The starting design was a 124-residue nanobody (VHH) modelled against a glycosyltransferase subfamily 4-like N-terminal domain-containing protein from an Acidobacteriota bacterium.

Target sequence: MKPCVLHLVDSFHQGGTERQALQLVRLLHEAGEYRVRMACLSGEGALRYEAERLELGEIPGFPLKSFYDANAVKQLRRLVHFIRAEEIELIHTHDFYTNIFGMTAAKLARTRHEKSSPFITDWIRRA

Starting nanobody: EVQLVESGGGLVQPGGSLRLSCAASGRTDSAVLMGWYRQAPGKGRELVAGIWAIVGYTGYADSVKGRFTISRDNAKNTLYLQMNSLRPEDTAVYYCAFITLDDEKDDIRDFRYWGQGTLVTVSS

Computed backbone of the complex, before any changes:
């Protein structure tokens, strides 16, 4: 089965980072070497429609109000579950907050997966 | 499973400094967030400073930025809060908190652990 990669974006607002993320996702999907999924912290933004047109599957959201409240921990738990359920092997985060949130989730999920099946989680950070 | 003991509180003049310590014991290896919270009389408990344990990112309430510093010593399993330039409005009971994410196959649960608190009084 093709390895699955997750691209985590802050939102779908029209910015350079969001456009670059979407273009990379599209090119990876078209190349056919990976199953490609997307997720977001906020589902808002004009580029959401373009992401949905790629038909990668559901784009789950992990909305945060603060980094230090009970909701942040709930969203972290949800992301760890998603990574495991979808057998995500590689996570690419596209901004500062997704790097913190996504890398934490990836390390937690990878630790659990290494007990029964090797799972390599890596991330690329731009900042 | 996690036990937290704060120390270092006391009475101090405005402009003074204190260093709080939080000694952690038990199963601390699953902690994802660590932090200091405070509760002033008649008010709710509020975040003062926090650390995302795995990535090391620190954050502060606006009211304490530039005056307070959170840090940790992983070898001693201790969380610190250095409080400088203290003001009367910093008077509160200060609590250490750890949040863990525990994995029990097919069920990921979060737990929050609190210390007993240490009183900080800033008064002229």
């Amino acid at each position: 089965m093709k390895p699955c990669v997750l691209h985590l974006v802050d939102s779908f607002h029209q910015g350079g980072t969001e456009r670059q993320a979407l273009q990379l996702v599209r090119l990876l999907h078209e190349a056919g070497e990976y199953r490609v999924r997307m997720a977001c912290l906020s589902g808002e933004g004009a580029l959401r429609y373009e992401a949905e047109r790629l038909e990668l599957g559901e784009i789950p959201g992990f909305p945060l109000k603060s980094f230090y409240d009970a909701n942040a921990v709930k969203q972290l738990r949800r992301l760890v579950h998603f990574i495991r359920a979808e057998e995500i092997e590689l996570i690419h985060t596209h901004d500062f907050y997704t790097n913190i949130f996504g890398m934490t989730a990836a390390k937690l999920a990878r630790t659990r997966h290494e007990k029964s099946s090797p799972f390599i989680t890596d991330w690329i950070r731009r900042a | 499973e996690v036990q937290l003991v704060e120390s270092g509180g006391g009475l101090v003049q405005p402009g003074g400094s204190l260093r709080l310590s939080c000694a952690a014991s038990g199963r601390t290896d699953s902690a994802v967030l660590m932090g200091w919270y405070r509760q002033a009389p008649g008010k709710g408990r509020e975040l003062v400073a926090g650390i995302w344990a795995i990535v090391g990112y620190t954050g502060y309430a606006d009211s304490v930025k530039g005056r307070f510093t959170i840090s940790r010593d992983n070898a001693k399993n201790t969380l610190y809060l250095q409080m400088n330039s203290l003001r009367p409005e910093d008077t509160a009971v200060y609590y250490c908190a750890f949040i863990t994410l525990d994995d029990e196959k097919d069920d990921i649960r979060d737990f929050r652990y609190w210390g007993q608190g240490t009183l900080v009084t800033v008064s002229s």

Every structure and effect on binding here came from a prediction model, and none was measured. Numbering runs sequentially along each chain, not by an antibody scheme.

The nanobody sat across a mostly helical surface. Its framework residues Tyr37 and Leu47 held the target's loop residue Tyr68, while CDR2 covered a hydrophobic patch around target Phe67, Phe96 and Ile100. CDR3 followed the target helix from Val73 to Arg84, forming salt bridges with Arg77 and Arg84. A script chose the swaps, and each mutant was built on and compared with the current lead, initially this design.

## Mutant 1: I54A, G59R, I99Q

Binder Ile54 had rested on target Thr104, Lys107 and Leu108, Gly59 had made a backbone hydrogen bond to target Tyr68, and Ile99 had touched target Val73. This mutant's predicted engagement with the target faded.

Ala54 kept Thr104 and made a backbone hydrogen bond to Lys107 but lost Leu108. Arg59 lay against Tyr68 and hydrogen-bonded to target Tyr97 instead, while Gln99 still met Val73. Reduced hydrophobic cover may have contributed, though no swap was isolated.

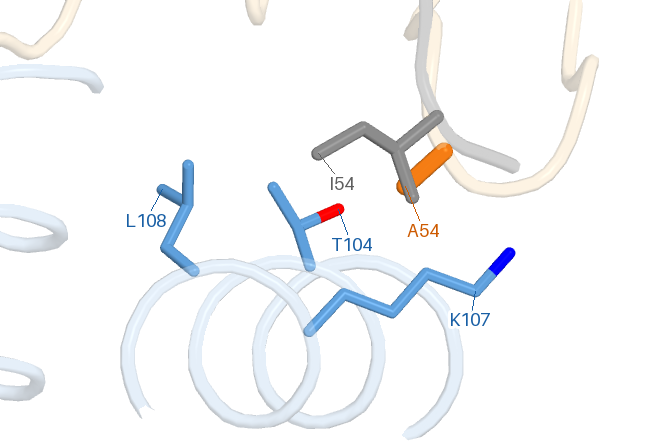
I54A beside target Thr104, Lys107 and Leu108, with the old side chain gray, the new one orange and target residues blue. The close-ups each come from a single predicted structure, whose polar contacts are dashed; only those that persist from model to model count as bonds in the text.

## Mutant 2: G59R, D110W

Binder Gly59 had bonded to target Tyr68, and Asp110 had touched target Val73 while pairing with Arg77. The swaps were predicted to destabilize the complex severely.

The nanobody could no longer be placed reliably, so there were no new contacts to interpret. Trading a salt bridge for a bulky indole was one plausible cost, and crowding at position 59 another.

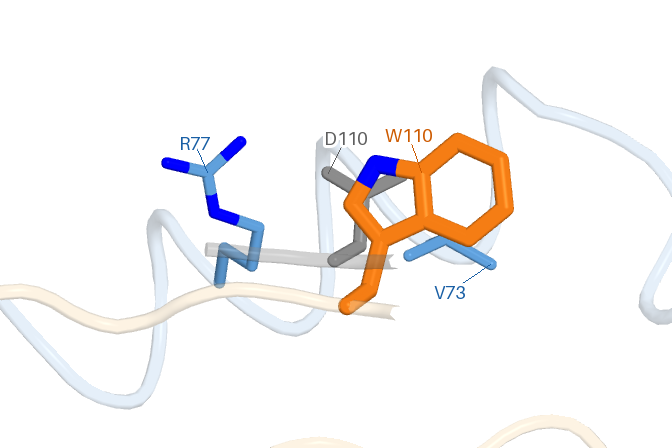
D110W with target Val73 and Arg77.

## Mutant 3: G50W, W52V, Y57F

Binder Gly50 had grazed target Tyr68. Trp52 had hydrogen-bonded to the target's Phe67 backbone amid Phe67, Tyr68, Ile100, Phe101 and Thr104, and Tyr57 had met target Phe67, Phe96 and Ile100. With these swaps, the modelled complex was far weaker.

No dependable binding arrangement emerged. Valine could supply neither tryptophan's broad surface nor its side-chain hydrogen bond, a likely problem, although the added bulk at 50 was also suspect.

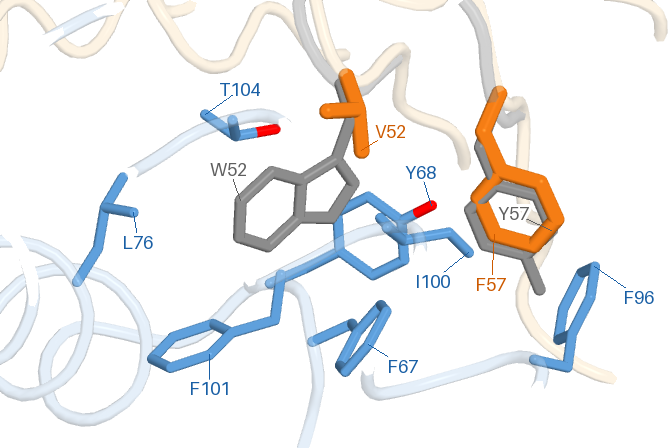
W52V and Y57F overlaid on the earlier design's pose, with target Phe67, Tyr68, Phe96 and Ile100.

## Mutant 4: G50W, D103E

Binder Gly50 had lain at the edge of target Tyr68, while Asp103 had paired with target Arg84 and touched target Arg112. Predicted engagement fell sharply.

Glu103 preserved both interactions. Trp50 pressed on Tyr68, which lost its contact with binder Trp52 and its bond to Gly59, and binder Tyr57 left target Phe67. This suggested that the large ring had disturbed the seating of the target loop.

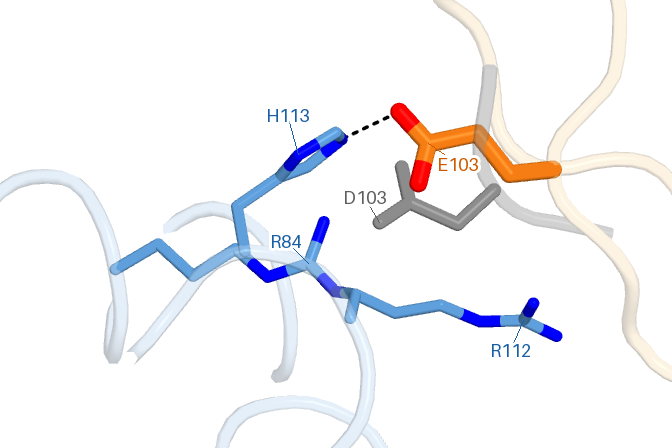
D103E with target Arg84, Arg112 and His113.

## Mutant 5: G59I, D102Y, I108E

Binder Gly59 had bonded to target Tyr68, Asp102 had brushed target Arg112, and Ile108 had leaned on target Arg77 and Val80. The computed outcome was a less stable complex.

Ile59 made no lasting contact, and Tyr102 and Glu108 only skimmed Arg77. The lost backbone bond and lost hydrophobic packing on Val80 probably both mattered.

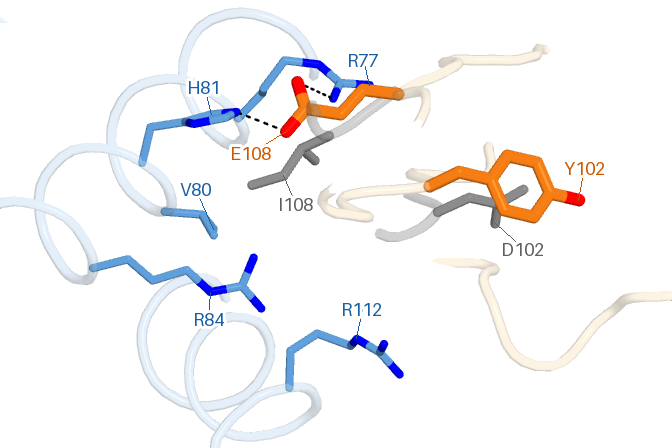
I108E and D102Y with target Arg77, Val80, His81, Arg84 and Arg112.

## Mutant 6: D102S, D106G, I108L

Binder Asp102 had scarcely reached target Arg112, Asp106 had lacked a stable partner, and Ile108 had covered target Arg77 and Val80. When these swaps went in, the predicted complex was tighter, and the mutant became the current lead.

Binder Leu108 kept both contacts and added target His81. Gly106 came lightly against target His81 and Arg84, while Ser102 stayed clear. Leucine's shape may have fitted the helix better, or shedding two aspartates may have let CDR3 settle.

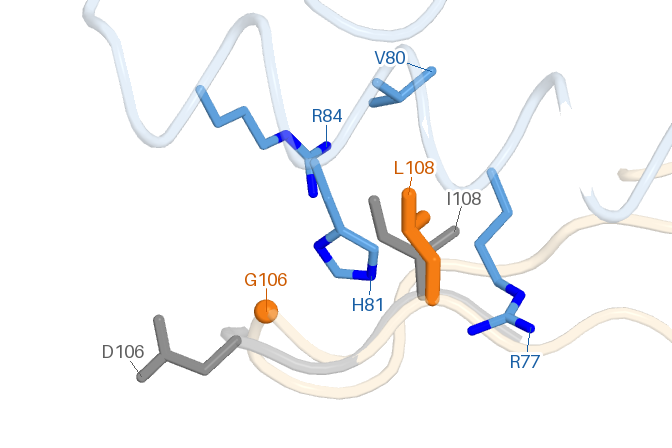
I108L and D106G with target Arg77, Val80, His81 and Arg84.

## Mutant 7: G59M, D103S

Binder Gly59 had supplied the backbone bond to target Tyr68, and Asp103 the salt bridge to target Arg84. The mutant's expected engagement dropped steeply.

Met59 retained the bond and lay against target Phe67 and Tyr68, but Ser103 lost hold of the target. The missing charge pair was the most visible explanation, though a cost from methionine could not be excluded.

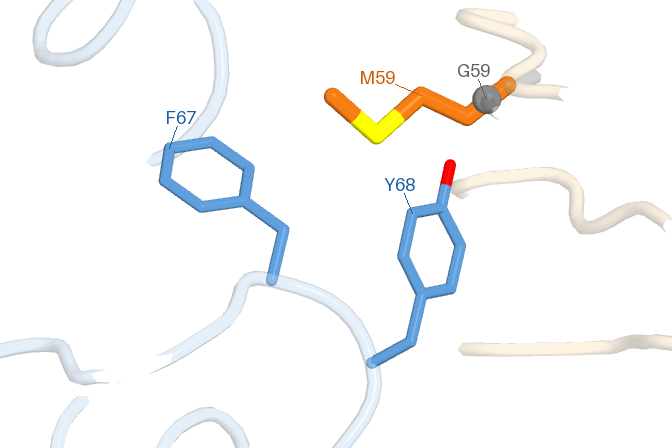
G59M with target Phe67 and Tyr68.

## Mutant 8: R112E

The binder's own Arg112 had made only glancing contact with target Asp69 and Ala70. Reversing its charge was predicted to stabilize the complex, and R112E was carried forward.

Glu112 merely brushed Ala70, and CDR2's packing shifted, with binder Trp52 gaining target Val73 and losing Thr104. These contacts did not readily explain the gain. Longer-range attraction to the target's basic helix, which carries Lys74 and Arg77, was one possibility.

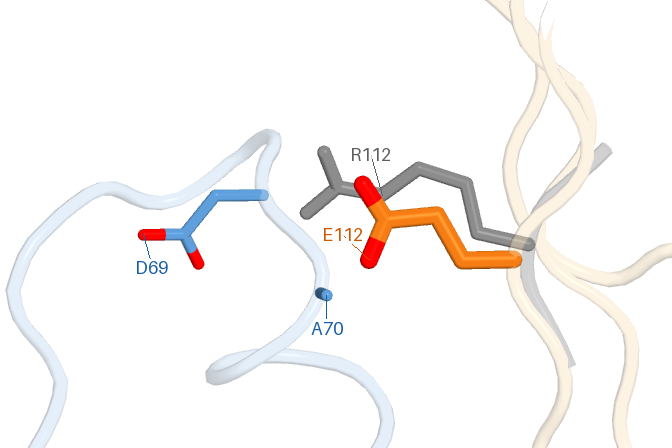
R112E with target Asp69 and Ala70.

## Mutant 9: A31T, I99F

Binder Ala31 had made no consistent contact, while Ile99 by now sat on target Asp69, Ala70 and Val73. With both swaps introduced, the modelled complex was tighter, making this the current lead.

Thr31 remained off the interface, and Phe99 met the same residues as isoleucine. Its ring probably filled the space at the start of the helix more fully, although an indirect contribution from Thr31 remained possible.

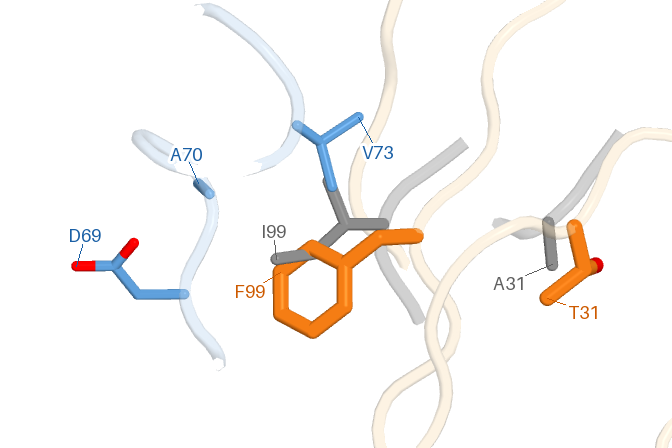
I99F and A31T with target Asp69, Ala70 and Val73.

## Mutant 10: Y57S, F99I, E112Q

Binder Tyr57 had covered target Phe96 and Ile100, Phe99 had spanned target Asp69, Ala70 and Val73, and Glu112 had grazed Ala70. Engagement was predicted to fade.

Ser57 lost Phe96 but hydrogen-bonded to target Tyr68, Ile99 lost Asp69, and Gln112 settled on Ala70. Removing the ring at 99 and the charge at 112 undid features of the previous two gains, which likely outweighed the new bond.

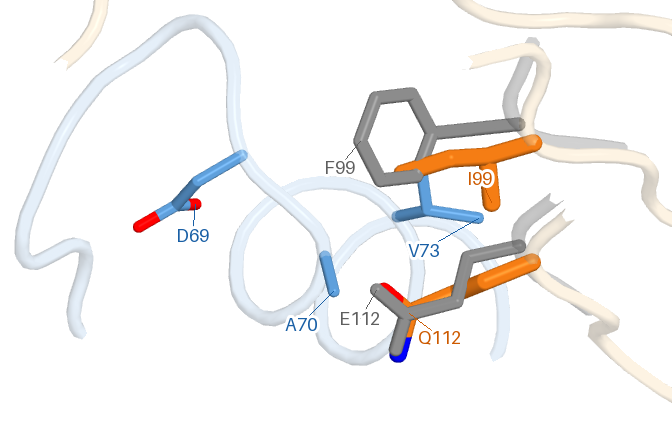
F99I and E112Q with target Asp69, Ala70 and Val73.

## Mutant 11: Y57M, L101R, L108M

Binder Tyr57 had touched target Phe96 and Ile100. Along the target helix, binder Leu101 had met Leu76 and Arg77, and binder Leu108 had met Arg77, Val80 and His81. The computed result was a strongly destabilized complex.

Met57 kept its partners, but Met108 held only Arg77. Arg101 reached target Leu108 and brought positive charge close to target Arg84. Repulsion combined with lost helix packing was the likely cause.

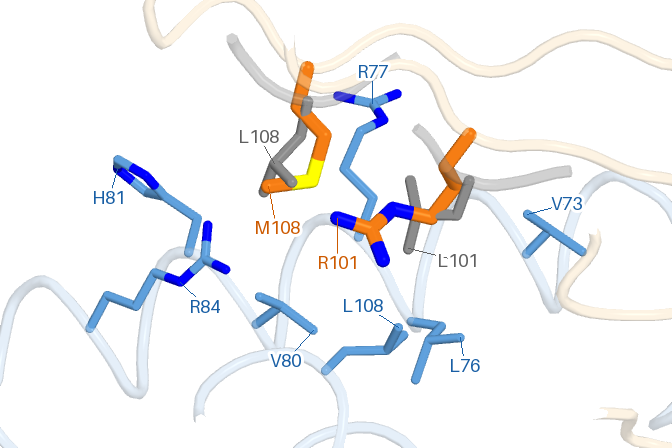
L101R and L108M with target Leu76, Arg77, Val80, His81 and Arg84.

## Mutant 12: W52F, G59D, F99Y

Binder Trp52 had bonded to the target's Phe67 backbone and touched Phe67, Tyr68, Ala72 and Ile100. Gly59 by now only skimmed target Tyr68, and Phe99 had covered target Asp69, Ala70 and Val73. With these swaps, the predicted complex was weaker.

Phe52 kept most of the packing, exchanging Ala72 for target Thr104, but lacked the hydrogen bond. Asp59 lay against Tyr68, and Tyr99 kept the same partners. Losing the indole NH was a plausible cause, though it was not tested alone.

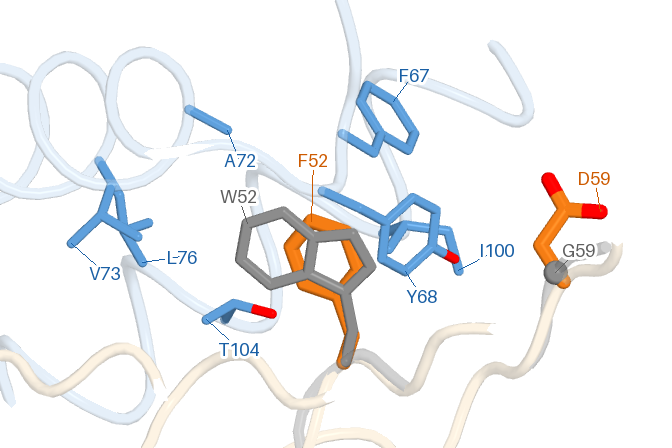
W52F and G59D with target Phe67, Tyr68, Ala72, Ile100 and Thr104.

## Mutant 13: F99D

Binder Phe99 had rested on target Asp69, Ala70 and Val73. This mutant's modelled engagement fell a long way.

Asp99 retained only Val73. Further along CDR3, Asp103 lost its salt bridge to target Arg84, and binder Leu108 left target Arg77 and Val80. A short carboxylate presumably suited neither the nonpolar surface nor nearby Asp69, and the disturbance seemed to spread through the loop.

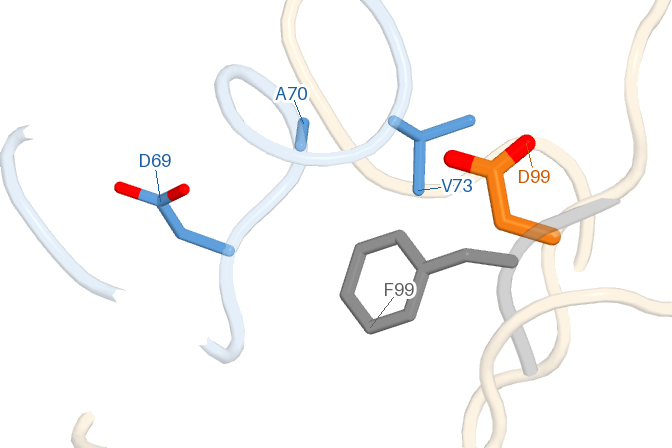
F99D with target Asp69, Ala70 and Val73.

## Mutant 14: L33V

In CDR1, Leu33 had touched target Tyr68 and Val73. The swap left the complex's predicted stability about unchanged and was not kept.

Val33 reached both residues, with some reshuffling of neighbouring contacts. A smaller aliphatic side chain was apparently enough here.

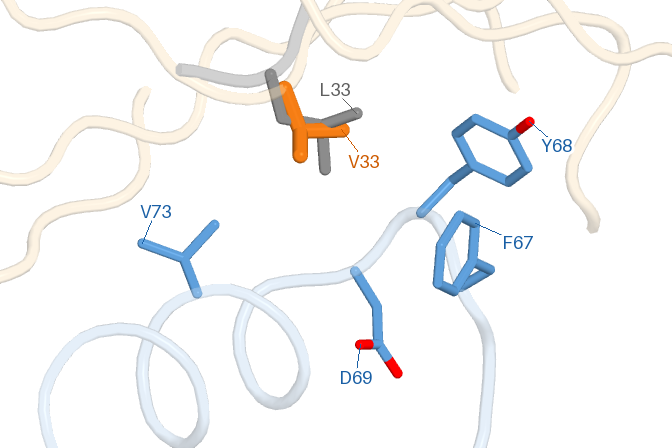
L33V with target Phe67, Tyr68, Asp69 and Val73.

## Mutant 15: L33M, L101T

Binder Leu33 had sat against target Tyr68 and Val73, and Leu101 against target Leu76 and Arg77. Once both were swapped, the computed complex was weaker.

Met33 kept its partners and added target Asp69, whereas Thr101 lost both of its own and only grazed Val73. Threonine was probably too short and polar to replace leucine on the helix.

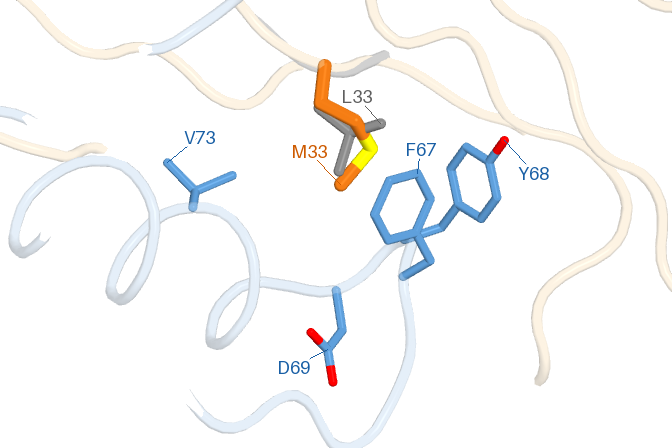
L33M with target Phe67, Tyr68, Asp69 and Val73.

## Mutant 16: Y57N, G106N

Binder Tyr57 had lain on target Phe96 and Ile100, and Gly106 had just reached target Arg84. Predicted engagement held roughly steady, so the current lead stayed.

Asn57 gave up Phe96, kept Ile100 and hydrogen-bonded to target Tyr68, as did the backbone of binder Thr58. Asn106 remained peripheral. The new bonds may have offset the lost aromatic packing.

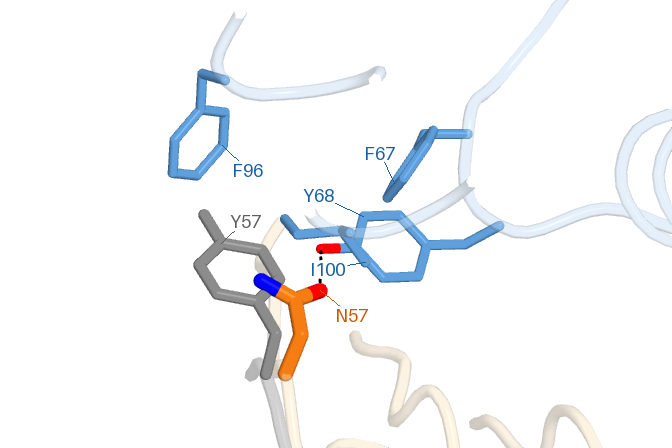
Y57N with target Phe67, Tyr68, Phe96 and Ile100.

## Mutant 17: L33W, T100I, L108Q

Binder Leu33 had met target Tyr68 and Val73, Thr100 had brushed Val73, and binder Leu108 had covered target Arg77, Val80 and His81. The predicted outcome was a much less stable complex.

Trp33 lost Val73, Gln108 lost His81, and binder Ile100 stayed marginal. Binder Phe99 also slipped off target Asp69. Excess bulk at 33 and added polarity at 108 could each have contributed.

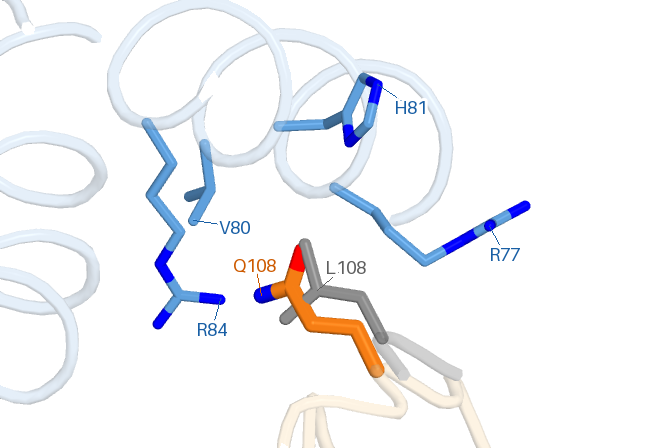
L108Q with target Arg77, Val80, His81 and Arg84.

## Mutant 18: Y57H

Binder Tyr57 had contacted target Phe96 and Ile100. With histidine there, the modelled complex was essentially no different, and the swap was not retained.

His57 kept both partners and added packing and a hydrogen bond to target Tyr68. As with asparagine, the extra bond brought no clear gain, suggesting a tolerant position.

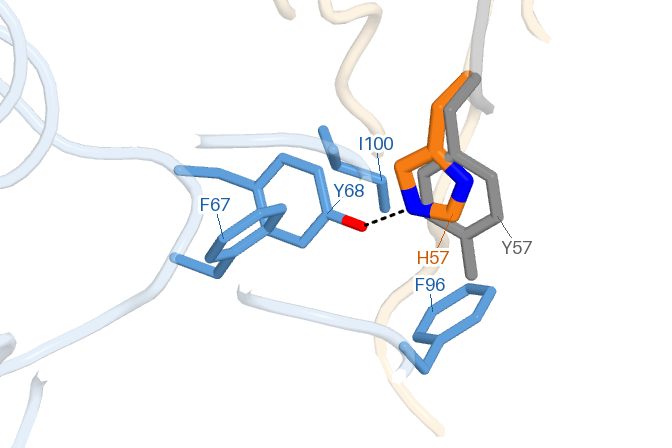
Y57H with target Phe67, Tyr68, Phe96 and Ile100.

## The final design and what the predictions favored

The best design was mutant 9, carrying A31T, I99F, D102S, D106G, I108L and R112E. Its predicted binding was far better than the starting design's, with a confidently modelled interface.

Final nanobody: EVQLVESGGGLVQPGGSLRLSCAASGRTDSTVLMGWYRQAPGKGRELVAGIWAIVGYTGYADSVKGRFTISRDNAKNTLYLQMNSLRPEDTAVYYCAFFTLSDEKGDLRDFEYWGQGTLVTVSS

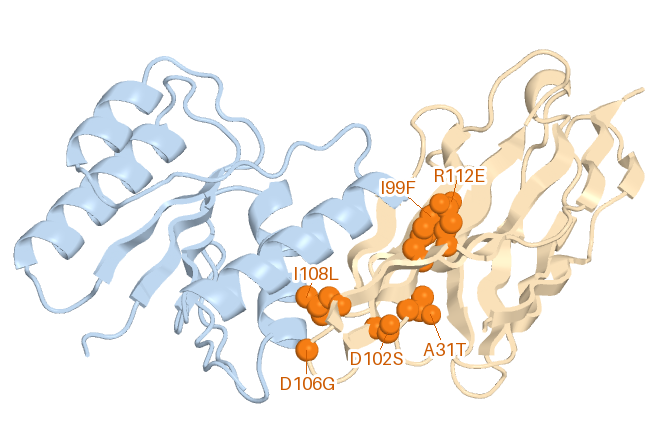
The whole final complex, with the target pale blue, the binder pale orange and side chains that differ from the start as orange spheres.

Along the target helix, the predictions favored hydrophobic CDR3 side chains: Phe99 over target Ala70 and Val73, Leu101 on target Leu76, and binder Leu108 on target Val80 and His81. They also favored acidic binder residues, with Asp103 and Asp110 pairing with target Arg84 and Arg77, and Glu112 at the rim. Placement mattered, since aspartate at 99 was very costly by itself.

Around target Phe67 and Tyr68, they favored keeping binder Trp52 for its surface and hydrogen bond, glycines at 50 and 59, and a modest aliphatic residue at 33. Position 57 accepted histidine or asparagine. The swaps to avoid, on these predictions, were side chains added at 50 or 59, polar or charged replacements at 101 and 108, and removal of either salt bridge, although each of these was tried only alongside other swaps.